# Tuning a minibinder against a RidA family protein

The starting design is a 94-residue minibinder, and its target is a RidA family protein from Alphaproteobacteria.

Target sequence: MISQYRSSTVTVITGVQPRPEEAHNMPYAPAVYVEAPKGFLFLAGCTASPLYHKHPHVPEEHVLPDDIREQTRRALANIKIILDSHNLTWRHVVKLTKYLTDMREMDAMYEVLVEHFGDWTPAGTLVCINNLSAPGARIELDMIAAVPA

Starting design: GENGNPIIIYARPENGGEDELVEIDVVLTPEMQKEVEAVIEKYAGDEDILENEEAFKELYAIFEEDLKDVDYEDVIRDALRAIVRVVKMLQAAQ

Predicted starting complex, target first:
């Protein structure tokens, strides 16, 4: 007889703080630990351009807002379409890489990220780069999410 | 957020619907971590401390505010087991 194991699996997603007493107002976790997921969803990087657009690029599809907060919101709206396709939320996002073309816009970007992530903070990387794939794009967000069992 | 380690636990109740997934969110403060460590040490002789009803009561009391609205006892025990595993992982890393 094949032994009957407990069939339910508990998925855990936890932020790891090696020194929790020093972890105040950090906009990223040093690490995220994931126990027993069904799998992972690796999301394509998203900018403020429409998630689906023509190739080669048609300039009319890449008219982007001047406001970095609005660009961030549009990038997150694109990501939400992808997360929703797998019944995932921002709380399933375990790694977030942020690309900016102007680091002076970092605080404005984080205000919008906090509006979406709330008190959850994935592990993160932030870098400044020269350009993104469309003229006027100033942010790209690249995420990995854990899918609970 | 709060000073500590956020823990997000997804569990399926045995007597729930097939698609029922319960999310439990805890911020494990350094104080809570020390309390859990003490319970782990006190019941170190048990292979599964969540099968010891005294240990269960002590662990539940630490997380009562996080667990009081959870309707399924099996989910409560699974969440506490997960928290114990996380605390053991954090002890080994610290």
């Amino acid at each position: 007889m094949i032994s009957q194991y407990r069939s339910s699996t508990v998925t855990v997603i936890t932020g790891v703080q090696p020194r929790p007493e020093e972890a105040h107002n950090m906009p990223y976790a040093p690490a995220v630990y994931v126990e027993a997921p069904k799998g992972f969803l690796f999301l394509a990087g998203c900018t403020a351009s429409p998630l689906y657009h023509k190739h080669p690029h048609v300039p009319e599809e890449h008219v982007l807002p001047d406001d970095i907060r609005e660009q961030t919101r549009r990038a997150l709206a694109n990501i939400k379409i992808i997360l929703d396709s797998h019944n995932l939320t921002w709380r399933h996002v375990v790694k977030l890489t942020k690309y900016l073309t102007d680091m002076r816009e970092m605080d404005a970007m984080y205000e919008v990220l906090v509006e979406h992530f709330g008190d959850w903070t994935p592990a993160g990387t932030l870098v400044c780069i020269n350009n993104l794939s469309a003229p006027g794009a100033r942010i790209e967000l690249d995420m990995i999410a854990a899918v609970p069992a | 957020g709060e000073n500590g380690n956020p823990i997000i636990i997804y569990a399926r109740p045995e007597n729930g619907g097939e698609d029922e997934l319960v999310e439990i969110d805890v911020v494990l403060t350094p104080e809570m971590q020390k309390e859990v460590e003490a319970v782990i040490e006190k019941y170190a002789g048990d292979e599964d401390i969540l099968e010891n009803e005294e240990a269960f009561k002590e662990l539940y009391a630490i997380f009562e505010e996080d667990l009081k609205d959870v309707d399924y006892e099996d989910v409560i025990r699974d969440a506490l087991r997960a928290i114990v595993r996380v605390v053991k992982m954090l002890q080994a890393a610290q």

The binder's first strand lies along a target strand, making backbone hydrogen bonds from target Thr11 to Gly15. On its second strand, Glu23 and Asp25 form salt bridges with target Arg91, while its third helix rests against target Val10, Thr14, Tyr33 and Glu35.

All structures and outcomes here come from computational predictions of the interface, not from measurements. Each candidate is made from the best design so far, called the parent, and compared with it.

## 1. Y10R/R12A

Binder Tyr10 pairs with the backbone of target Thr11 and lies against target His92 and Pro148. Binder Arg12 hydrogen-bonds to the backbone of target Ala149.

With both replaced, predicted affinity decreases sharply, and the binder can no longer be placed reliably on the target. Losing the aromatic ring may unseat the strand, but either mutation could be responsible.

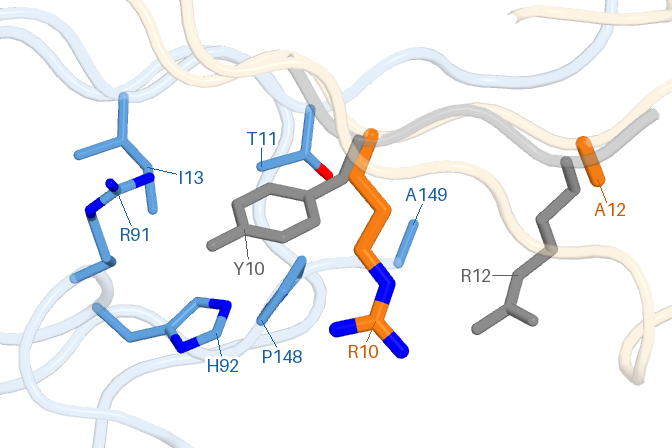
Y10R/R12A, with old side chains in gray, new ones in orange, and target residues including Thr11, His92, Pro148 and Ala149 in blue. Throughout, dashed lines are the polar contacts of just the one model drawn; the text follows the consensus of the predictions, so the two can differ.

## 2. G4M

Gly4, in the binder's opening loop, only grazes target Gln17 and Pro20. Methionine brings a predicted gain, and this candidate becomes the parent.

Met4 itself merely brushes target Asp119, but its neighbors rearrange. Binder Asn5 now meets target Trp120 and bonds to the Thr121 backbone, while hydrogen bonds to target Gly15 disappear. Replacing a flexible glycine may favor a different loop shape.

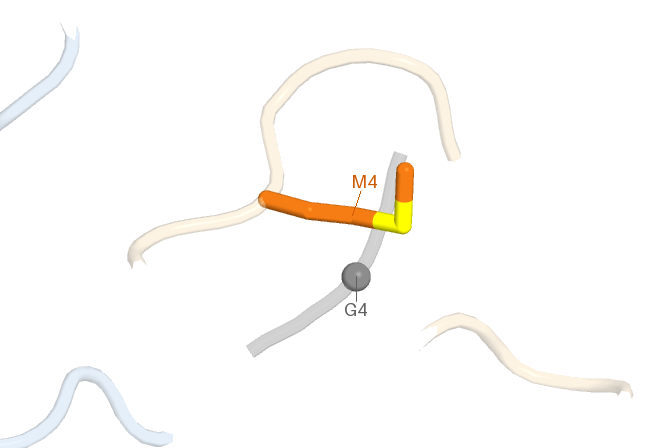
G4M, with the old binder superimposed on the new pose and no target residue near enough to draw.

## 3. D25H

Histidine replaces binder Asp25, which forms a salt bridge with target Arg91. Predicted affinity decreases.

His25 touches that arginine and hydrogen-bonds to it, but the salt bridge from binder Glu23 also goes. A mostly neutral ring probably cannot make up for losing both charge pairs.

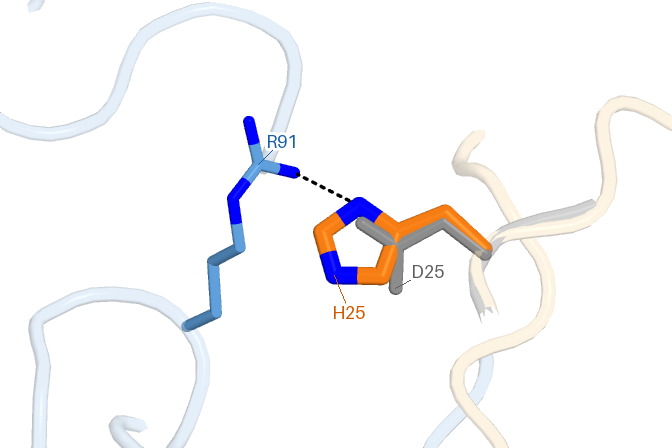
D25H beside target Arg91.

## 4. I8A

Binder Ile8, in the first strand, pairs with the backbone of target Ile13 and nestles among target Ile13, Arg91 and Trp120. Trimming it to alanine leaves predicted affinity about the same, so the parent stays.

Ala8 keeps the backbone bond and the arginine contact, and binder Tyr10 now reaches target Ile13. Such adjustments may offset the missing bulk.

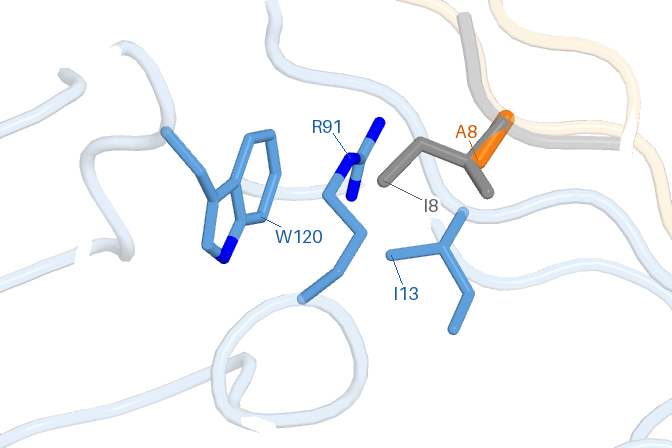
I8A among target Ile13, Arg91 and Trp120.

## 5. N3G/P6K

In the parent, loop residue Asn3 touches target Asn25 and bonds to the backbone of target Met26. Binder Pro6, in the first strand, hydrogen-bonds through its backbone to target Thr14 and leans on target Trp120. Predicted affinity increases, and both mutations are carried forward.

Gly3 hardly meets the target, but Lys6 pairs with the backbone of target Gly15 and bonds to that of Asp119. Binder Asn5 switches to the backbone of target Gln17. Unlike proline, lysine has a backbone NH and fits readily into a strand, which may help, although the two mutations' effects cannot be separated.

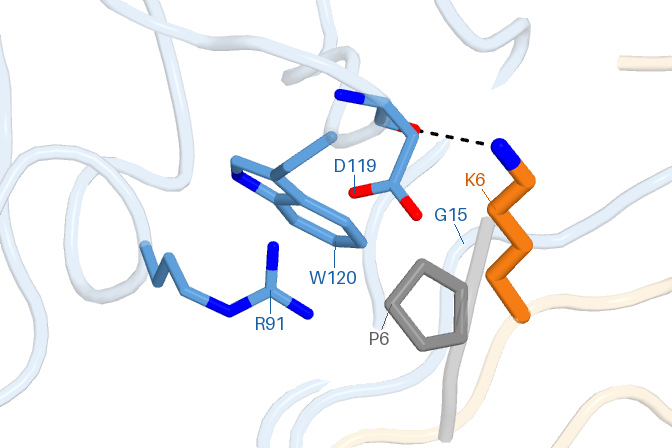
P6K with target Gly15, Arg91, Asp119 and Trp120.

## 6. K6Q

Glutamine replaces binder Lys6, which bonds to the backbones of target Gly15 and Asp119. Predicted affinity is essentially unchanged, and lysine stays.

Gln6 keeps both bonds and adds contacts with target Trp120 and Thr121. A positive charge therefore seems unnecessary here, since a long, neutral hydrogen-bond donor does about as well.

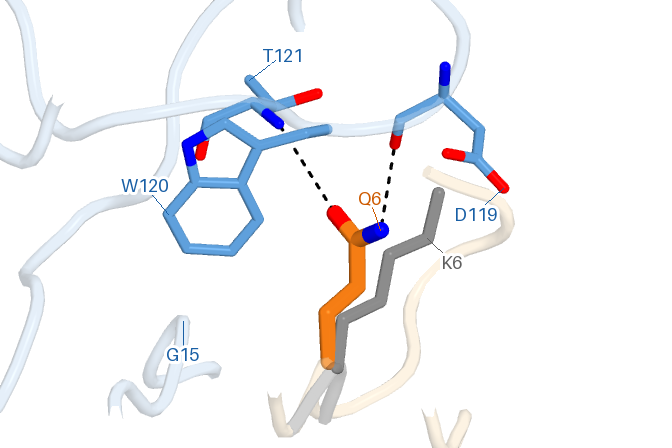
K6Q with target Gly15, Asp119, Trp120 and Thr121.

## 7. M89Y

Met89, on the binder's third helix, rests against target Tyr33. Tyrosine gives neither a predicted gain nor a loss, and is not kept.

Tyr89 lies against the same target ring, suggesting that an aromatic side chain can stand in for methionine without adding much.

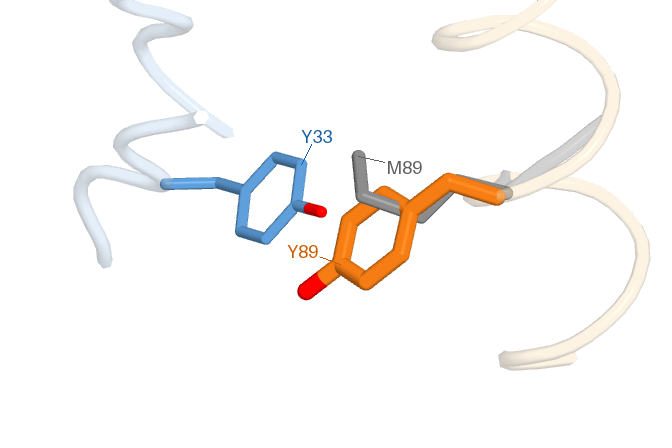
M89Y beside target Tyr33.

## 8. A11F

Binder Ala11, in the first strand, touches target Val10. Enlarging it to phenylalanine produces a predicted loss.

Phe11 meets the same valine and finds no further partner. Elsewhere, binder Lys6 trades its backbone contact with target Asp119 for a salt bridge. The contacts do not clearly explain the loss, though the ring may be too bulky for this spot.

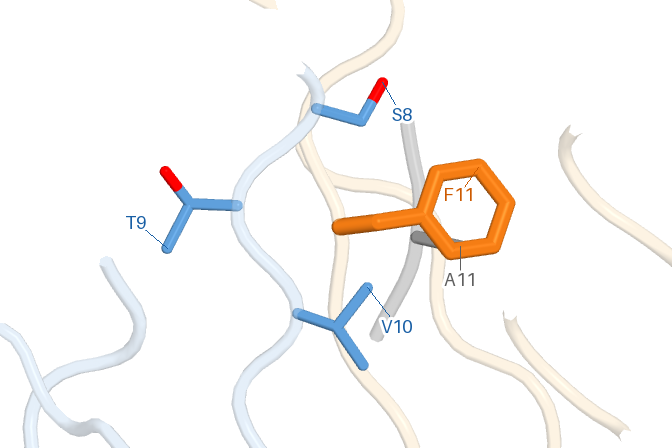
A11F near target Ser8, Thr9 and Val10.

## 9. P30S

Pro30, in the binder's first helix, sits against target Pro20. With serine there, predicted affinity holds steady, and the parent is retained.

Ser30 only skims the target proline, so this small nonpolar contact probably contributes little.

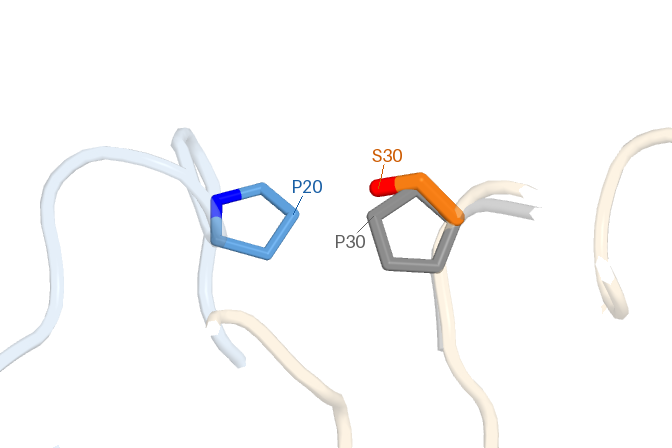
P30S beside target Pro20.

## 10. N5Y

Tyrosine replaces binder Asn5, which hydrogen-bonds to the backbone of target Gln17. Predicted affinity decreases.

Tyr5 keeps the bond and also lies against that glutamine. Farther away, binder Arg85 loses its packing against target Glu35, and binder Arg12 comes near the similarly charged target Lys38. The larger residue may nudge the binder into a poorer overall fit.

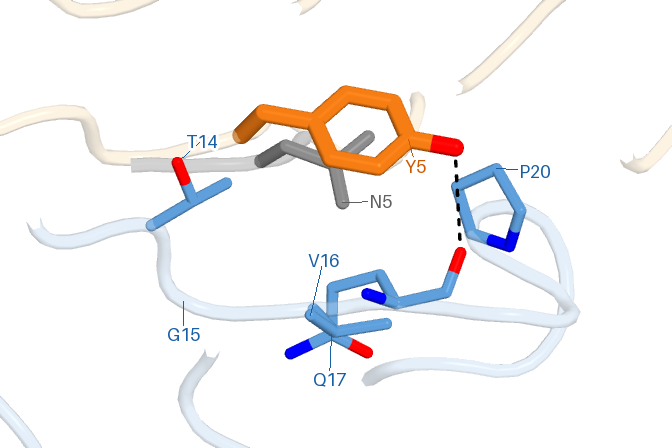
N5Y with target Thr14, Gly15, Val16, Gln17 and Pro20.

## 11. M89A

This candidate shortens binder Met89, the partner of target Tyr33, to alanine. The result is a predicted loss.

Ala89 makes no lasting contact with the target. Since tyrosine is tolerated here, the position appears to need a side chain long enough to reach the target's ring.

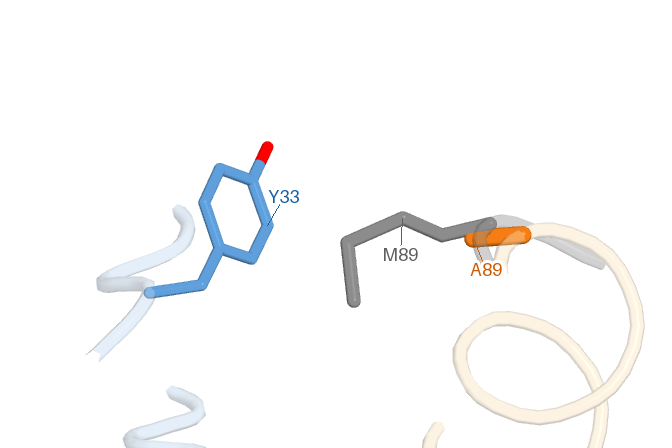
M89A beside target Tyr33.

## 12. A11S

Serine adds a hydroxyl to binder Ala11, next to target Val10. Predicted affinity stays about level, and alanine remains.

Ser11 makes only glancing contact with the valine. Set beside the phenylalanine result, this suggests that small size matters more here than nonpolar contact.

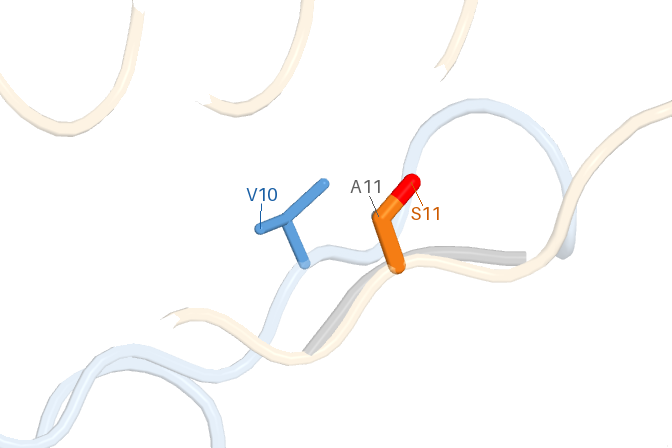
A11S beside target Val10.

## 13. R85F

Arg85, on the binder's third helix, lies against target Glu35 and forms a salt bridge with it. Substituting phenylalanine causes a large predicted loss.

Phe85 touches both target Tyr33 and Glu35, but it cannot pair with a charge. Putting a nonpolar ring beside a carboxylate that has lost its partner probably costs far more than the added packing returns.

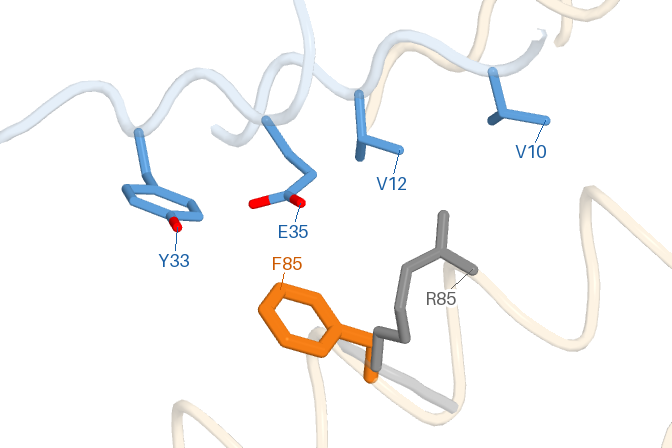
R85F with target Val10, Val12, Tyr33 and Glu35.

## 14. R12K/D25H

Binder Arg12 bonds to the backbone of target Ala149, and binder Asp25 pairs with target Arg91. When they become lysine and histidine, predicted affinity decreases.

Lys12 scarcely reaches the alanine, and His25 rests on the arginine while binder Glu23 again loses its salt bridge. D25H alone gives a predicted loss in an earlier parent, so it may account for this one. The effect of R12K is unresolved.

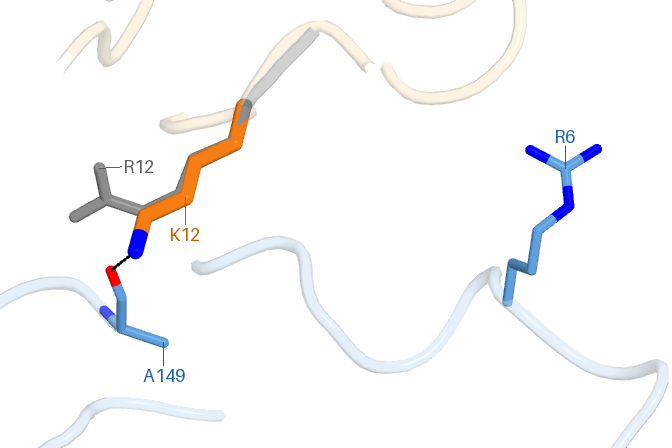
R12K near target Arg6 and Ala149.

## 15. D25Y

Tyrosine takes the place of binder Asp25, the salt-bridge partner of target Arg91. Predicted affinity increases, making this candidate the parent.

Tyr25 lies against target Arg91 and Asp119 and hydrogen-bonds to the aspartate. Binder Lys6 also gains contacts with target Trp120 and Thr121. Tyrosine probably does better than histidine because it reaches a second target residue while leaving the salt bridge from binder Glu23 intact.

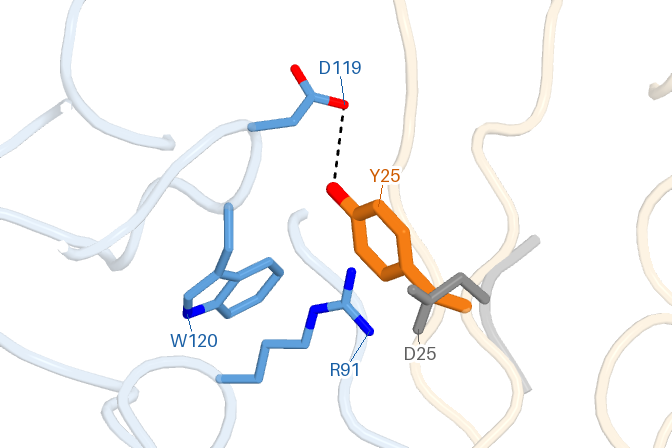
D25Y with target Arg91, Asp119 and Trp120.

## 16. Y10H/M89F

In this parent, Tyr10 pairs with target Thr11, lies against target Thr11, His92 and Pro148, and hydrogen-bonds to that histidine. Binder Met89 touches target Tyr33. Changing both brings a steep predicted loss.

His10 keeps the backbone pairing but loses the threonine packing and the bond to the target histidine. Phe89 still meets target Tyr33. Because position 89 tolerates tyrosine, Y10H is the likelier cause, though it is not tested alone.

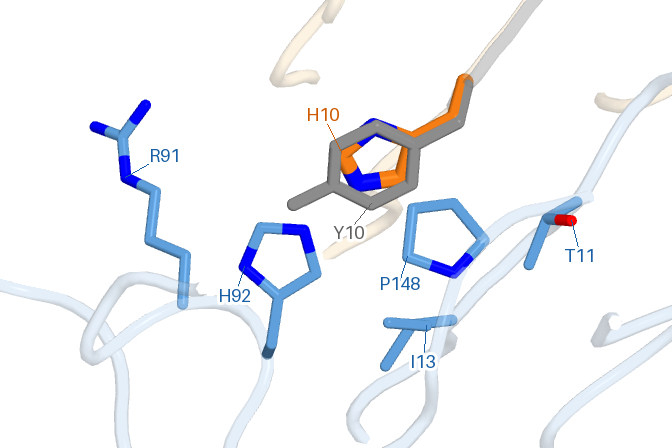
Y10H with target Thr11, Ile13, Arg91, His92 and Pro148.

## 17. I9N

Asparagine replaces binder Ile9, a first-strand residue that only brushes target Val10, Thr11 and Val12. Predicted affinity decreases greatly.

Asn9 has no stable target contact, and the binder shifts position. Binder Tyr10 and Tyr25 lose their hydrogen bonds to target His92 and Asp119, respectively. Isoleucine is nonpolar and favors strands, so it may support the structure that holds these tyrosines in place.

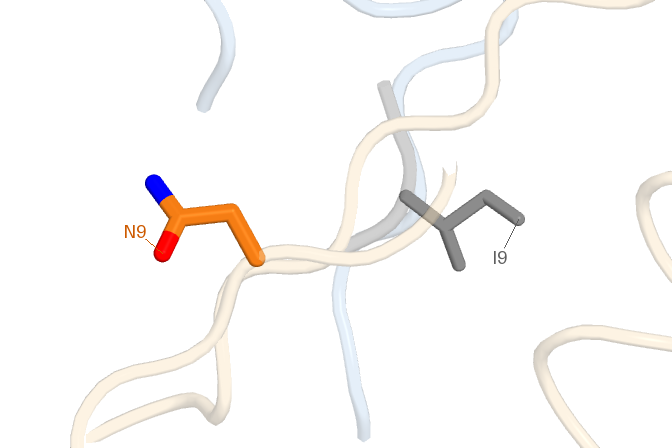
I9N, with the old binder superimposed on the new pose and no target residue near enough to draw.

## 18. M4S/A11G

Binder Met4 lightly touches target Gly15, Gln17 and Pro20, while binder Ala11 sits against target Val10. Shrinking both gives a predicted loss.

Ser4 and Gly11 only graze the target, and binder Lys6 loses its bond to target Thr121. Glycine may loosen the strand, or serine may alter the loop, but this candidate cannot distinguish the two.

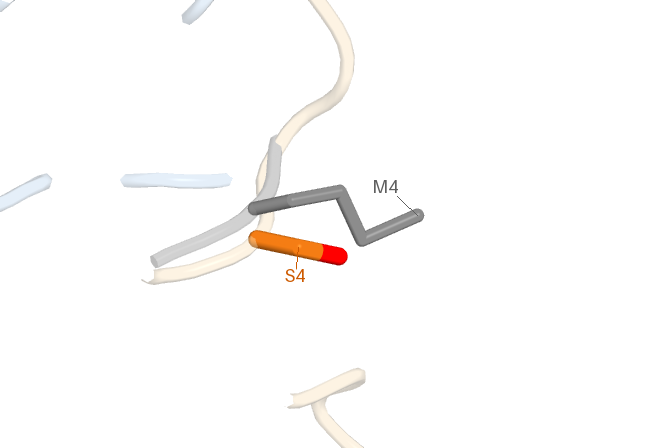
M4S, with no target residue near enough to draw.

## What this target wants from a binder

The best design is candidate 15, which carries N3G/G4M/P6K/D25Y. It shows a large predicted gain over the start, and its interface is modelled with confidence.

Final design: GEGMNKIIIYARPENGGEDELVEIYVVLTPEMQKEVEAVIEKYAGDEDILENEEAFKELYAIFEEDLKDVDYEDVIRDALRAIVRVVKMLQAAQ

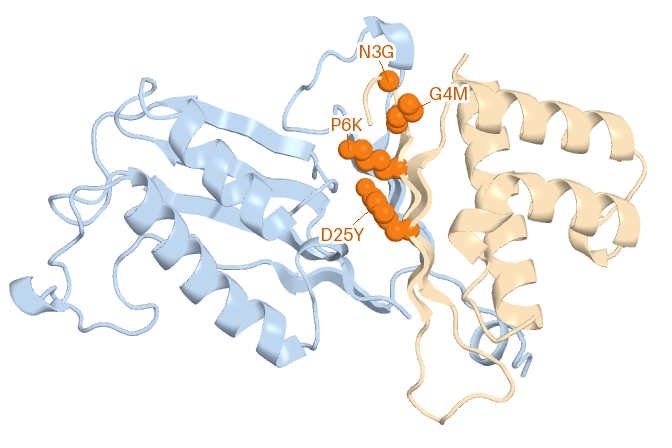
The final complex, with the target in pale blue, the binder in pale orange, and side chains that differ from the start as orange spheres.

The predictions favor a binder strand whose positions 6, 8 and 10 pair with the backbones of target Gly15, Ile13 and Thr11. Along the binder, position 6 suits a long polar residue such as lysine or glutamine, while 8 accepts isoleucine or alanine. Isoleucine is favored at 9, tyrosine at 10 against target His92 and Pro148, and a small residue at 11. In the opening loop, methionine does better than glycine at 4.

Around that strand, the predictions favor binder Glu23 pairing with target Arg91, and a tyrosine at 25 spanning target Arg91 and Asp119. The third helix does best with arginine at 85 facing target Glu35, and methionine or tyrosine at 89 reaching target Tyr33.

The binder changes they disfavor are bulky rings at 5 and 11, asparagine at 9, histidine at 25, phenylalanine at 85 and alanine at 89. Replacing Tyr10 also looks risky: both candidates that do so show large predicted losses, although each carries a second mutation.